Client: Which surface of the target does this binder cover?

Consultant: The target is very short patch repair endonuclease from Pseudomonadota. The 91-residue minibinder covers a largely nonpolar helix near its N-terminus, an aromatic patch and an arginine cluster. All structures and binding outcomes here are computed, not measured.

Client: The target sequence is: MKPKIIQIPDAIRSATMRAVKSANTKPEMIVRSLAHRLGFRFRLHCKALRGCPDLVFAARRKAIFVNGCFWHGHDCRRGARTPKTNVVYWRTKIANNRRRDAAAQADLAAAGWAVLTVWECETRSLETLRTRLLSFLS

The starting binder is: MKKQIKILIKILEMILKVIRENFDEPIRESLMELDQFFLTIVDDAEEDEDFKELYKQLKIAEPYFQRVLKSKSADEAYENLKKLLKQLKKI

Predicted structure:
Amino acid sequence: MKPKIIQIPDAIRSATMRAVKSANTKPEMIVRSLAHRLGFRFRLHCKALRGCPDLVFAARRKAIFVNGCFWHGHDCRRGARTPKTNVVYWRTKIANNRRRDAAAQADLAAAGWAVLTVWECETRSLETLRTRLLSFLS
Amino acid sequence: MKKQIKILIKILEMILKVIRENFDEPIRESLMELDQFFLTIVDDAEEDEDFKELYKQLKIAEPYFQRVLKSKSADEAYENLKKLLKQLKKI
């Protein structure tokens, strides 16, 4: 079966991917707001860096990824949620995301960047997050 | 949260228009990812005291999403998706 050149499913896939990406908005906003209140300057979603970190502190050569726990396979309640259907699809997708994450972090480290991953579930305690950000960015 | 539900409804309506002719891998993948998008909203509502009523409404809709994902034919998927949309539009 051959795909069409232009398909209605392409528009649906694109809208779906945009919606899924926007689901990380709340954890990212929490991290961004806190970093700003702590006095750190940063850029958002720098596509020039491997993996497109969510926050980039260029002067400090530091980058932060804010990851959704399910999508990136975090070892927590949300990340351990087992899909009841299409298990192979999800195992493969999450494994690929984890490989991509590791590769991006290795590449950034090789280029002299320090990298911090903040998981969605780790944005629930602002006191803990504040301590982590200060330790990482200072 | 209700803005995210409106986005979900719009995409599901796009799928409903084509699902009887296109119950194929790209459409099924979109439905699987939208289910996880929906479950993120459910988790967020569960964790926020201000959204207890929304959480209850989302939990009612949750099984309808599973029925869509478990559908074995395009016609079954179409009917289940209509029911899911009906539940989501009550929110």

The first trial combines V18→L in binder helix 1 with S30→W and Q36→W in helix 2. What happens?

Consultant: It is predicted to bind far worse than the incumbent, the best design so far. The original residues touch target I8, T16 and the aromatic patch, respectively. The variant has no reliable pose, perhaps because two tryptophans crowd the interface.

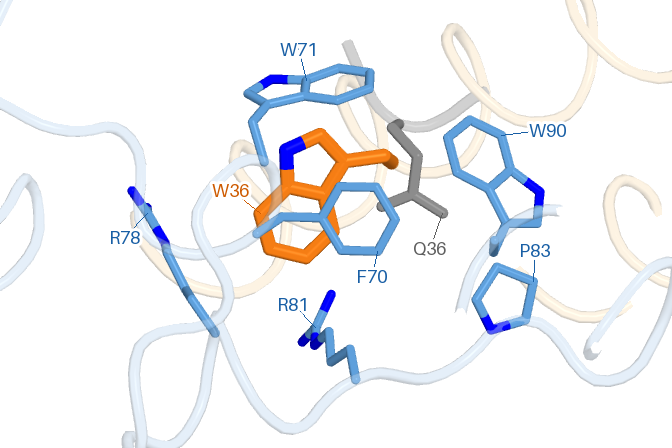
Q36→W near target F70, W71 and W90, with the old side chain gray, the new orange and target residues blue. Only one of the repeated predictions is pictured each time, with dashes for its possible hydrogen bonds; the description keeps to bonds found in a majority of the models.

Client: What about L34→F alone, in helix 2?

Consultant: Predicted affinity decreases sharply. Binder L34 rests against target T16, and with phenylalanine no dependable pose emerges. The ring may be too bulky there.

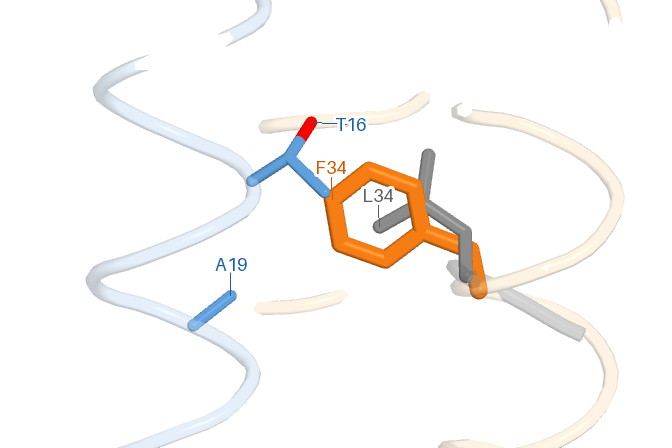
L34→F beside target T16 and A19.

Client: And M14→F, I27→N, L69→Y and K70→R, across all three helices?

Consultant: They are predicted to bind much worse. Binder M14 and I27 originally meet target I12, while K70 meets target T85. Polar asparagine could spoil that nonpolar contact, but the placement is uncertain and no mutation is isolated.

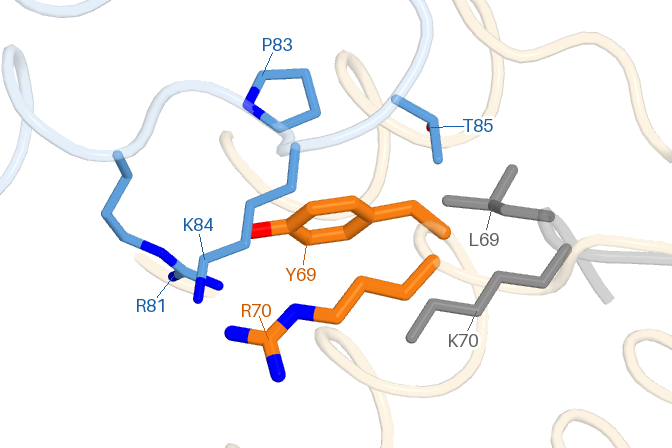
L69→Y and K70→R near target K84 and T85.

Client: How do M14→K, S30→V and E33→F fare?

Consultant: Predicted affinity is about unchanged. Binder position 33 trades salt bridges with target R13 and K93 for packing that includes M17 and W71. Meanwhile, position 14 loses target A11 and I27 loses target I12, so gains and losses may cancel.

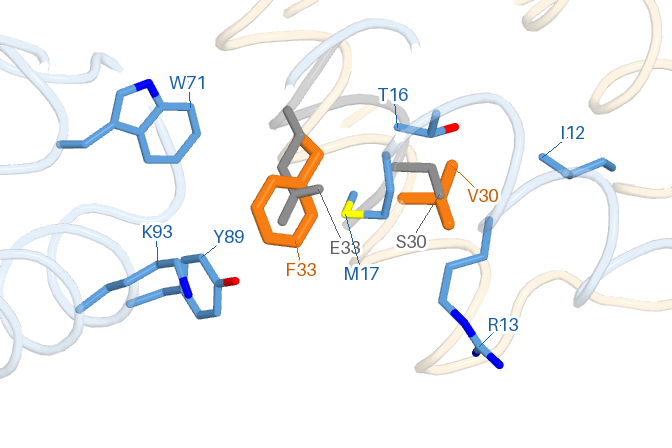
E33→F and S30→V near target T16, M17 and W71.

Client: Q36→E by itself?

Consultant: It is predicted to bind about equally well. Glutamate keeps target F70 but exchanges W71 and W90 for a salt bridge with R81, apparently an even trade.

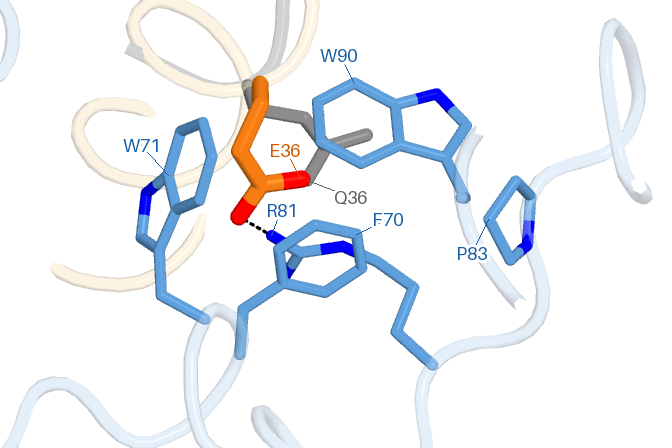
Q36→E among target F70, W71, R81 and W90.

Client: What of E29→R, L34→K and T40→E in helix 2?

Consultant: Predicted affinity decreases greatly. Binder E29 and L34 originally touch target Y89 and T16, while T40 only grazes the surface. Burying a charge at 34 may be costly, though no trustworthy pose shows it.

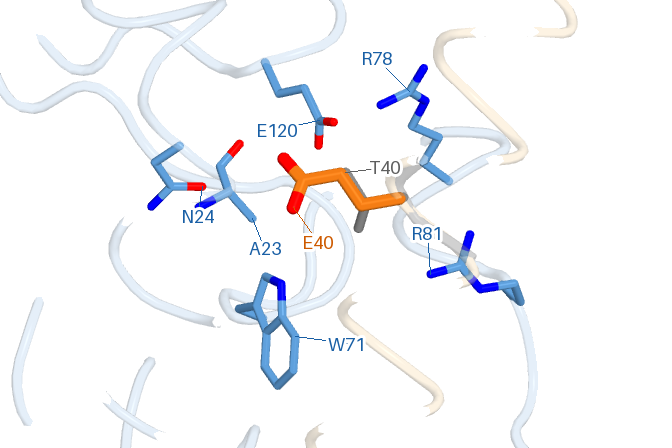
T40→E, overlaid on the earlier design's pose, near target W71, R78 and E120.

Client: And E47→D, further along that helix?

Consultant: Predicted affinity holds steady, leaving the starting design as incumbent. The shorter acid still forms salt bridges with target R77, R78 and R124.

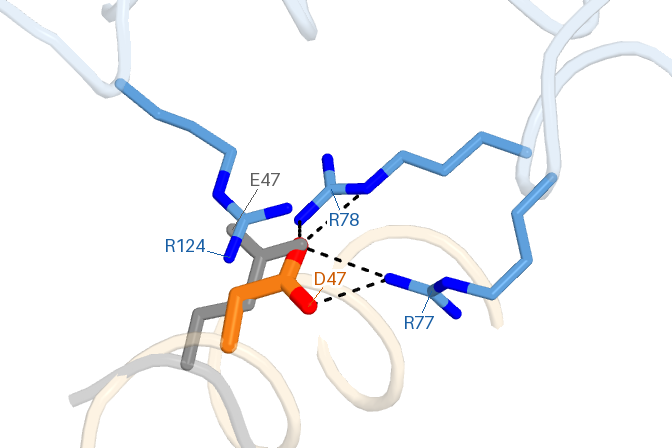
E47→D beside target R77, R78 and R124.

Client: What does E33→F do alone?

Consultant: It is predicted to bind better and becomes the incumbent. The ring gives up glutamate's salt bridges but nestles against target M17, V20, W71, Y89, W90 and K93. This mostly hydrophobic pocket seems to prefer a ring to a charge, suggesting that the accompanying mutations in trial 4 offset the benefit.

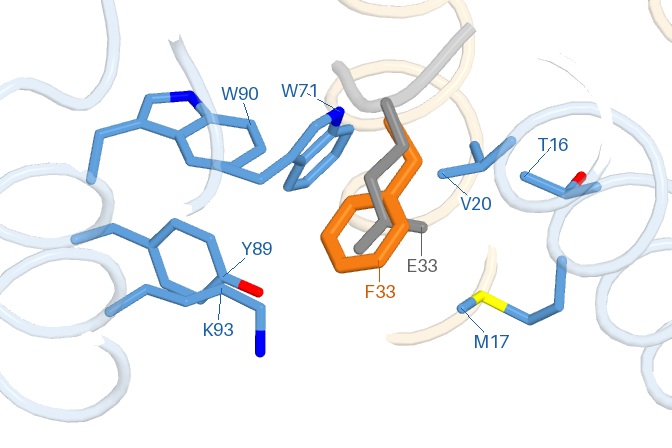
E33→F among target M17, V20, W71, Y89 and W90.

Client: Next, D35→Y and Q36→E in helix 2, with R67→K in helix 3?

Consultant: Predicted affinity decreases steeply. Binder Y35 gains a contact with target F70, the pose shifts, and binder M32 loses target N86 and Y89. Position 67 makes no lasting contact and Q36→E was neutral earlier, so tyrosine is a plausible but unproven cause.

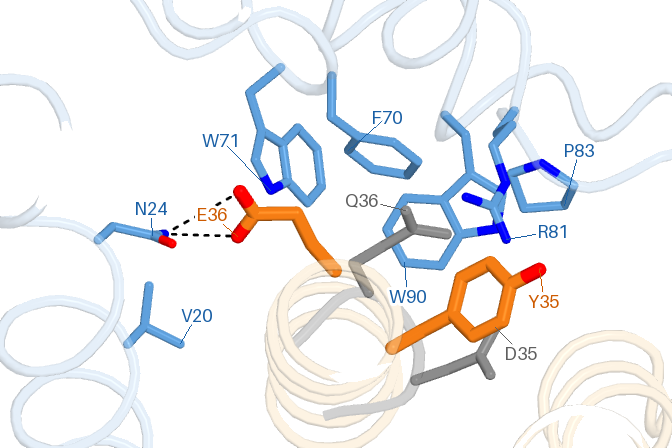
Q36→E and D35→Y near target N24, F70 and W71.

Client: How about E21→D, N22→T, F33→N and F37→Y?

Consultant: That variant is predicted to bind worse. Binder N33 retains only target M17 and a hydrogen bond to Y89, probably underfilling the pocket. Binder Y37 keeps its predecessor's contacts, while positions 21 and 22, where helix 1 becomes a loop, hardly engage the target.

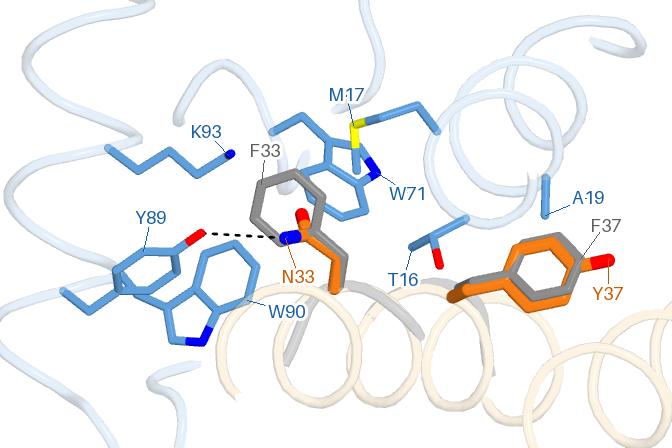
F33→N and F37→Y near target M17, A19 and Y89.

Client: And E47→D on this incumbent?

Consultant: There is little change in predicted affinity, so it is not kept. All three salt bridges persist, and an added backbone hydrogen bond with target R124 brings no evident benefit.

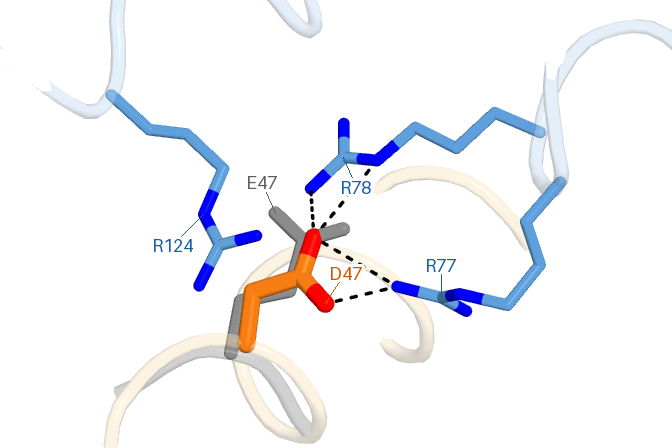
E47→D facing target R77, R78 and R124.

Client: What follows from D24→N in the loop, F33→E and Q36→M?

Consultant: Predicted affinity decreases. Binder E33 pairs with target K93 but loses the ring's packing, the likeliest cause. Binder M36 keeps the aromatic contacts, though not the hydrogen bond to target R81, and position 24 stays unengaged.

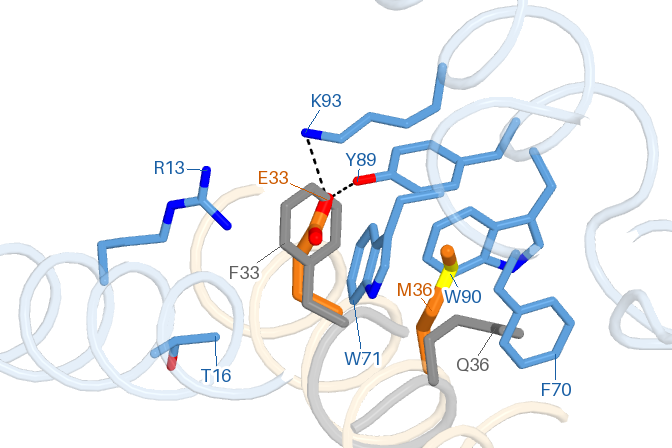
F33→E and Q36→M near target F70, W90 and K93.

Client: D24→E, F37→I and E47→R?

Consultant: This trial is predicted to bind much like the incumbent, which stays. Binder I37 keeps target A19 and V20 but loses A23, and binder R47 faces three arginines. The expected repulsion may be softened by solvent or offset by new packing on target T16 and R78.

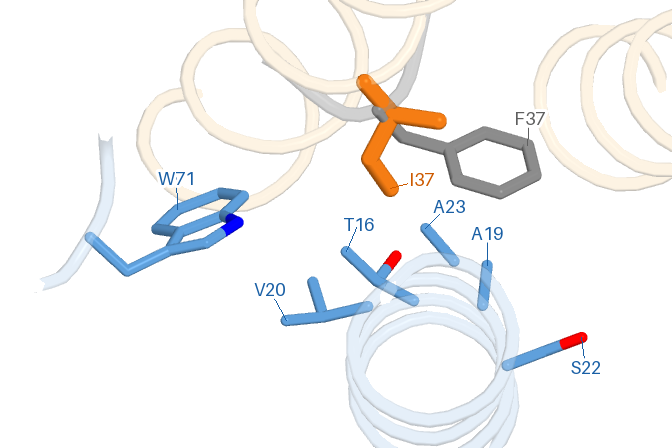
F37→I beside target A19, V20 and A23.

Client: What about M14→T, N22→D, E29→P and S30→E?

Consultant: They are predicted to bind far worse. In the incumbent, M14 touches target A11 and I12, and E29 hydrogen-bonds to target Y89. Proline cannot make that side-chain bond and may distort helix 2, but the variant cannot be placed reliably.

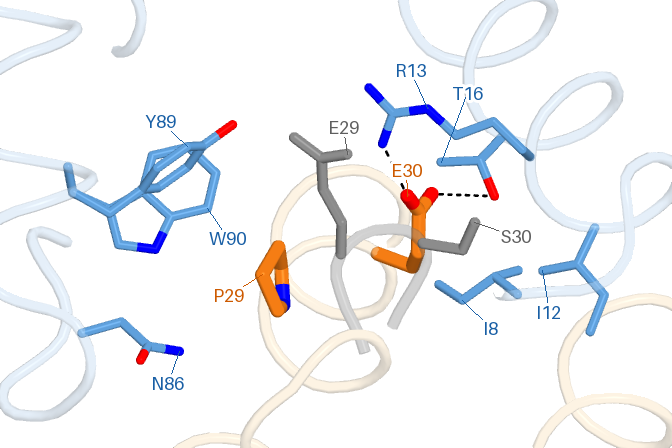
S30→E and E29→P near target R13, T16 and Y89.

Client: And N22→S alone?

Consultant: Predicted affinity barely moves, and the incumbent stands. Neither side chain makes a persistent target contact from this loop.

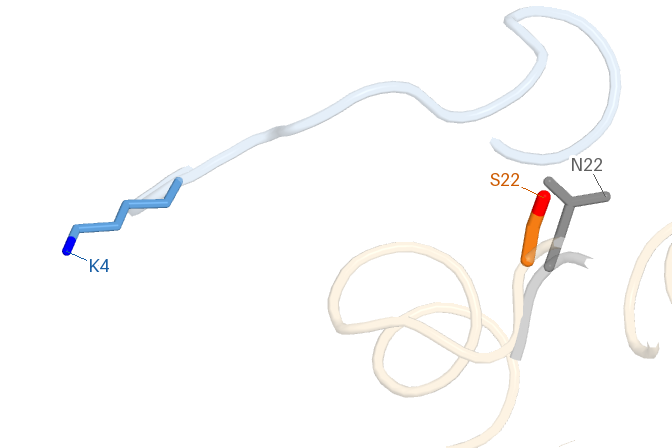
N22→S with target K4.

Client: M32→H, in helix 2?

Consultant: A large decrease in predicted affinity follows. Methionine lies against target N86, Y89 and W90; histidine keeps W90 but otherwise meets P83 and T85. Neighboring binder F33 also loses target Y89 and K93, so a rigid polar ring seems to fit less well than a flexible nonpolar chain.

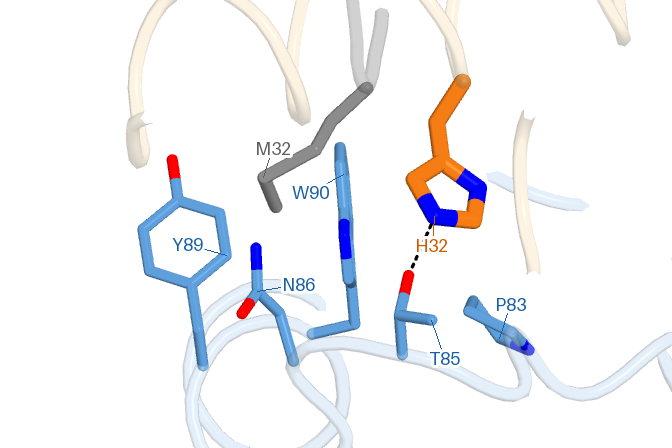
M32→H among target P83, T85, Y89 and W90.

Client: How do Q4→D, E47→D, E62→K and L69→N fare?

Consultant: Predicted affinity increases, and all four carry forward. In helix 1, position 4 gains a salt bridge with target K26, a plausible but unisolated cause. Binder D47 keeps its arginine partners; in helix 3, N69 still touches target T85 and K62 has no stable partner.

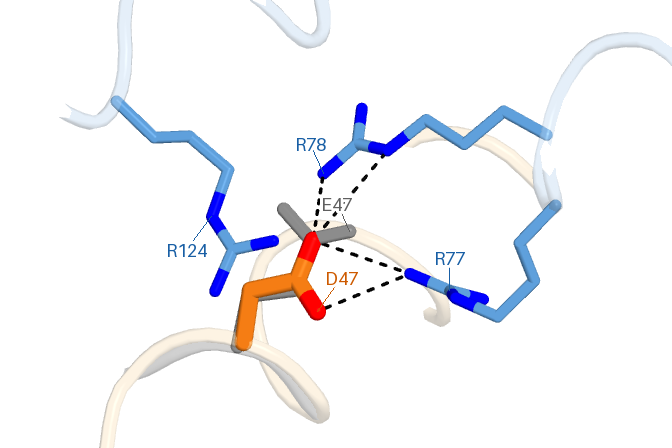
E47→D near target R77, R78 and R124.

Client: And L16→F in helix 1, with Y64→K and Q66→E in helix 3?

Consultant: The combination is predicted to bind better and becomes the incumbent. Binder positions 16 and 64 have no steady target contacts, and 66 touches target K84 before and after. The contacts do not explain the gain.

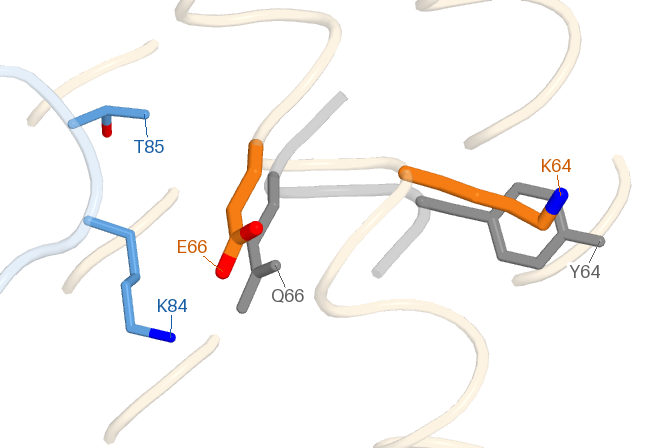
Q66→E and Y64→K with target K84 and T85.

Client: What about T40→D, D43→E and D44→W in helix 2?

Consultant: Predicted affinity decreases sharply. Binder D40 and E43 both pair with target R81, while W44 trades a salt bridge to target R78 for contacts with A23, K26 and E120. Binder F37 loses target V20. Crowding or buried charge may outweigh the new contacts.

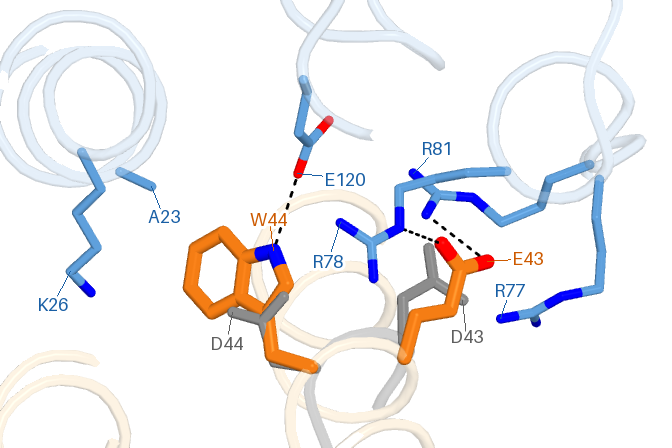
D43→E and D44→W near target K26, R78, R81 and E120.

Client: Which design is best overall?

Consultant: The incumbent from trial 18, predicted to bind far better than the start, with a confidently modelled interface. It carries Q4→D, L16→F, E33→F, E47→D, E62→K, Y64→K, Q66→E and L69→N.

Its sequence is: MKKDIKILIKILEMIFKVIRENFDEPIRESLMFLDQFFLTIVDDAEDDEDFKELYKQLKIAKPKFERVNKSKSADEAYENLKKLLKQLKKI

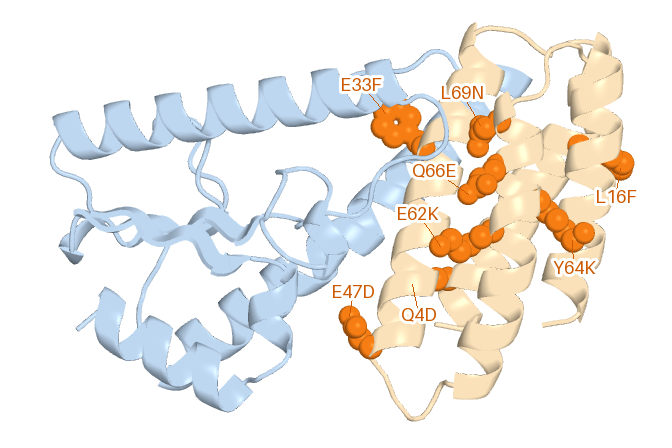
The final complex, with the target pale blue, the binder pale orange and side chains differing from the start as orange spheres.

Client: So what does this target want from a binder?

Consultant: The predictions favor a hydrophobic center on binder helix 2: F33 in the pocket lined by target M17, W71, Y89 and W90, flexible M32 beside it, and L34 against target T16. Only E33→F raises predicted affinity as an isolated mutation. Nonpolar side chains at binder 11, 14, 15, 18, 27 and 37 cover the target's N-terminal helical stretch.

Around that center, the favored design places acids at 43, 44, 46 and 47 opposite the arginine cluster, and at 4 opposite target K26, although the charge at 47 appears dispensable. The predictions argue against polar replacements at 32 and 33 and a bulky ring at 34. Less certainly, because they come with other mutations, they disfavor proline at 29, acids at 40 and large aromatics at 30, 35, 36 or 44.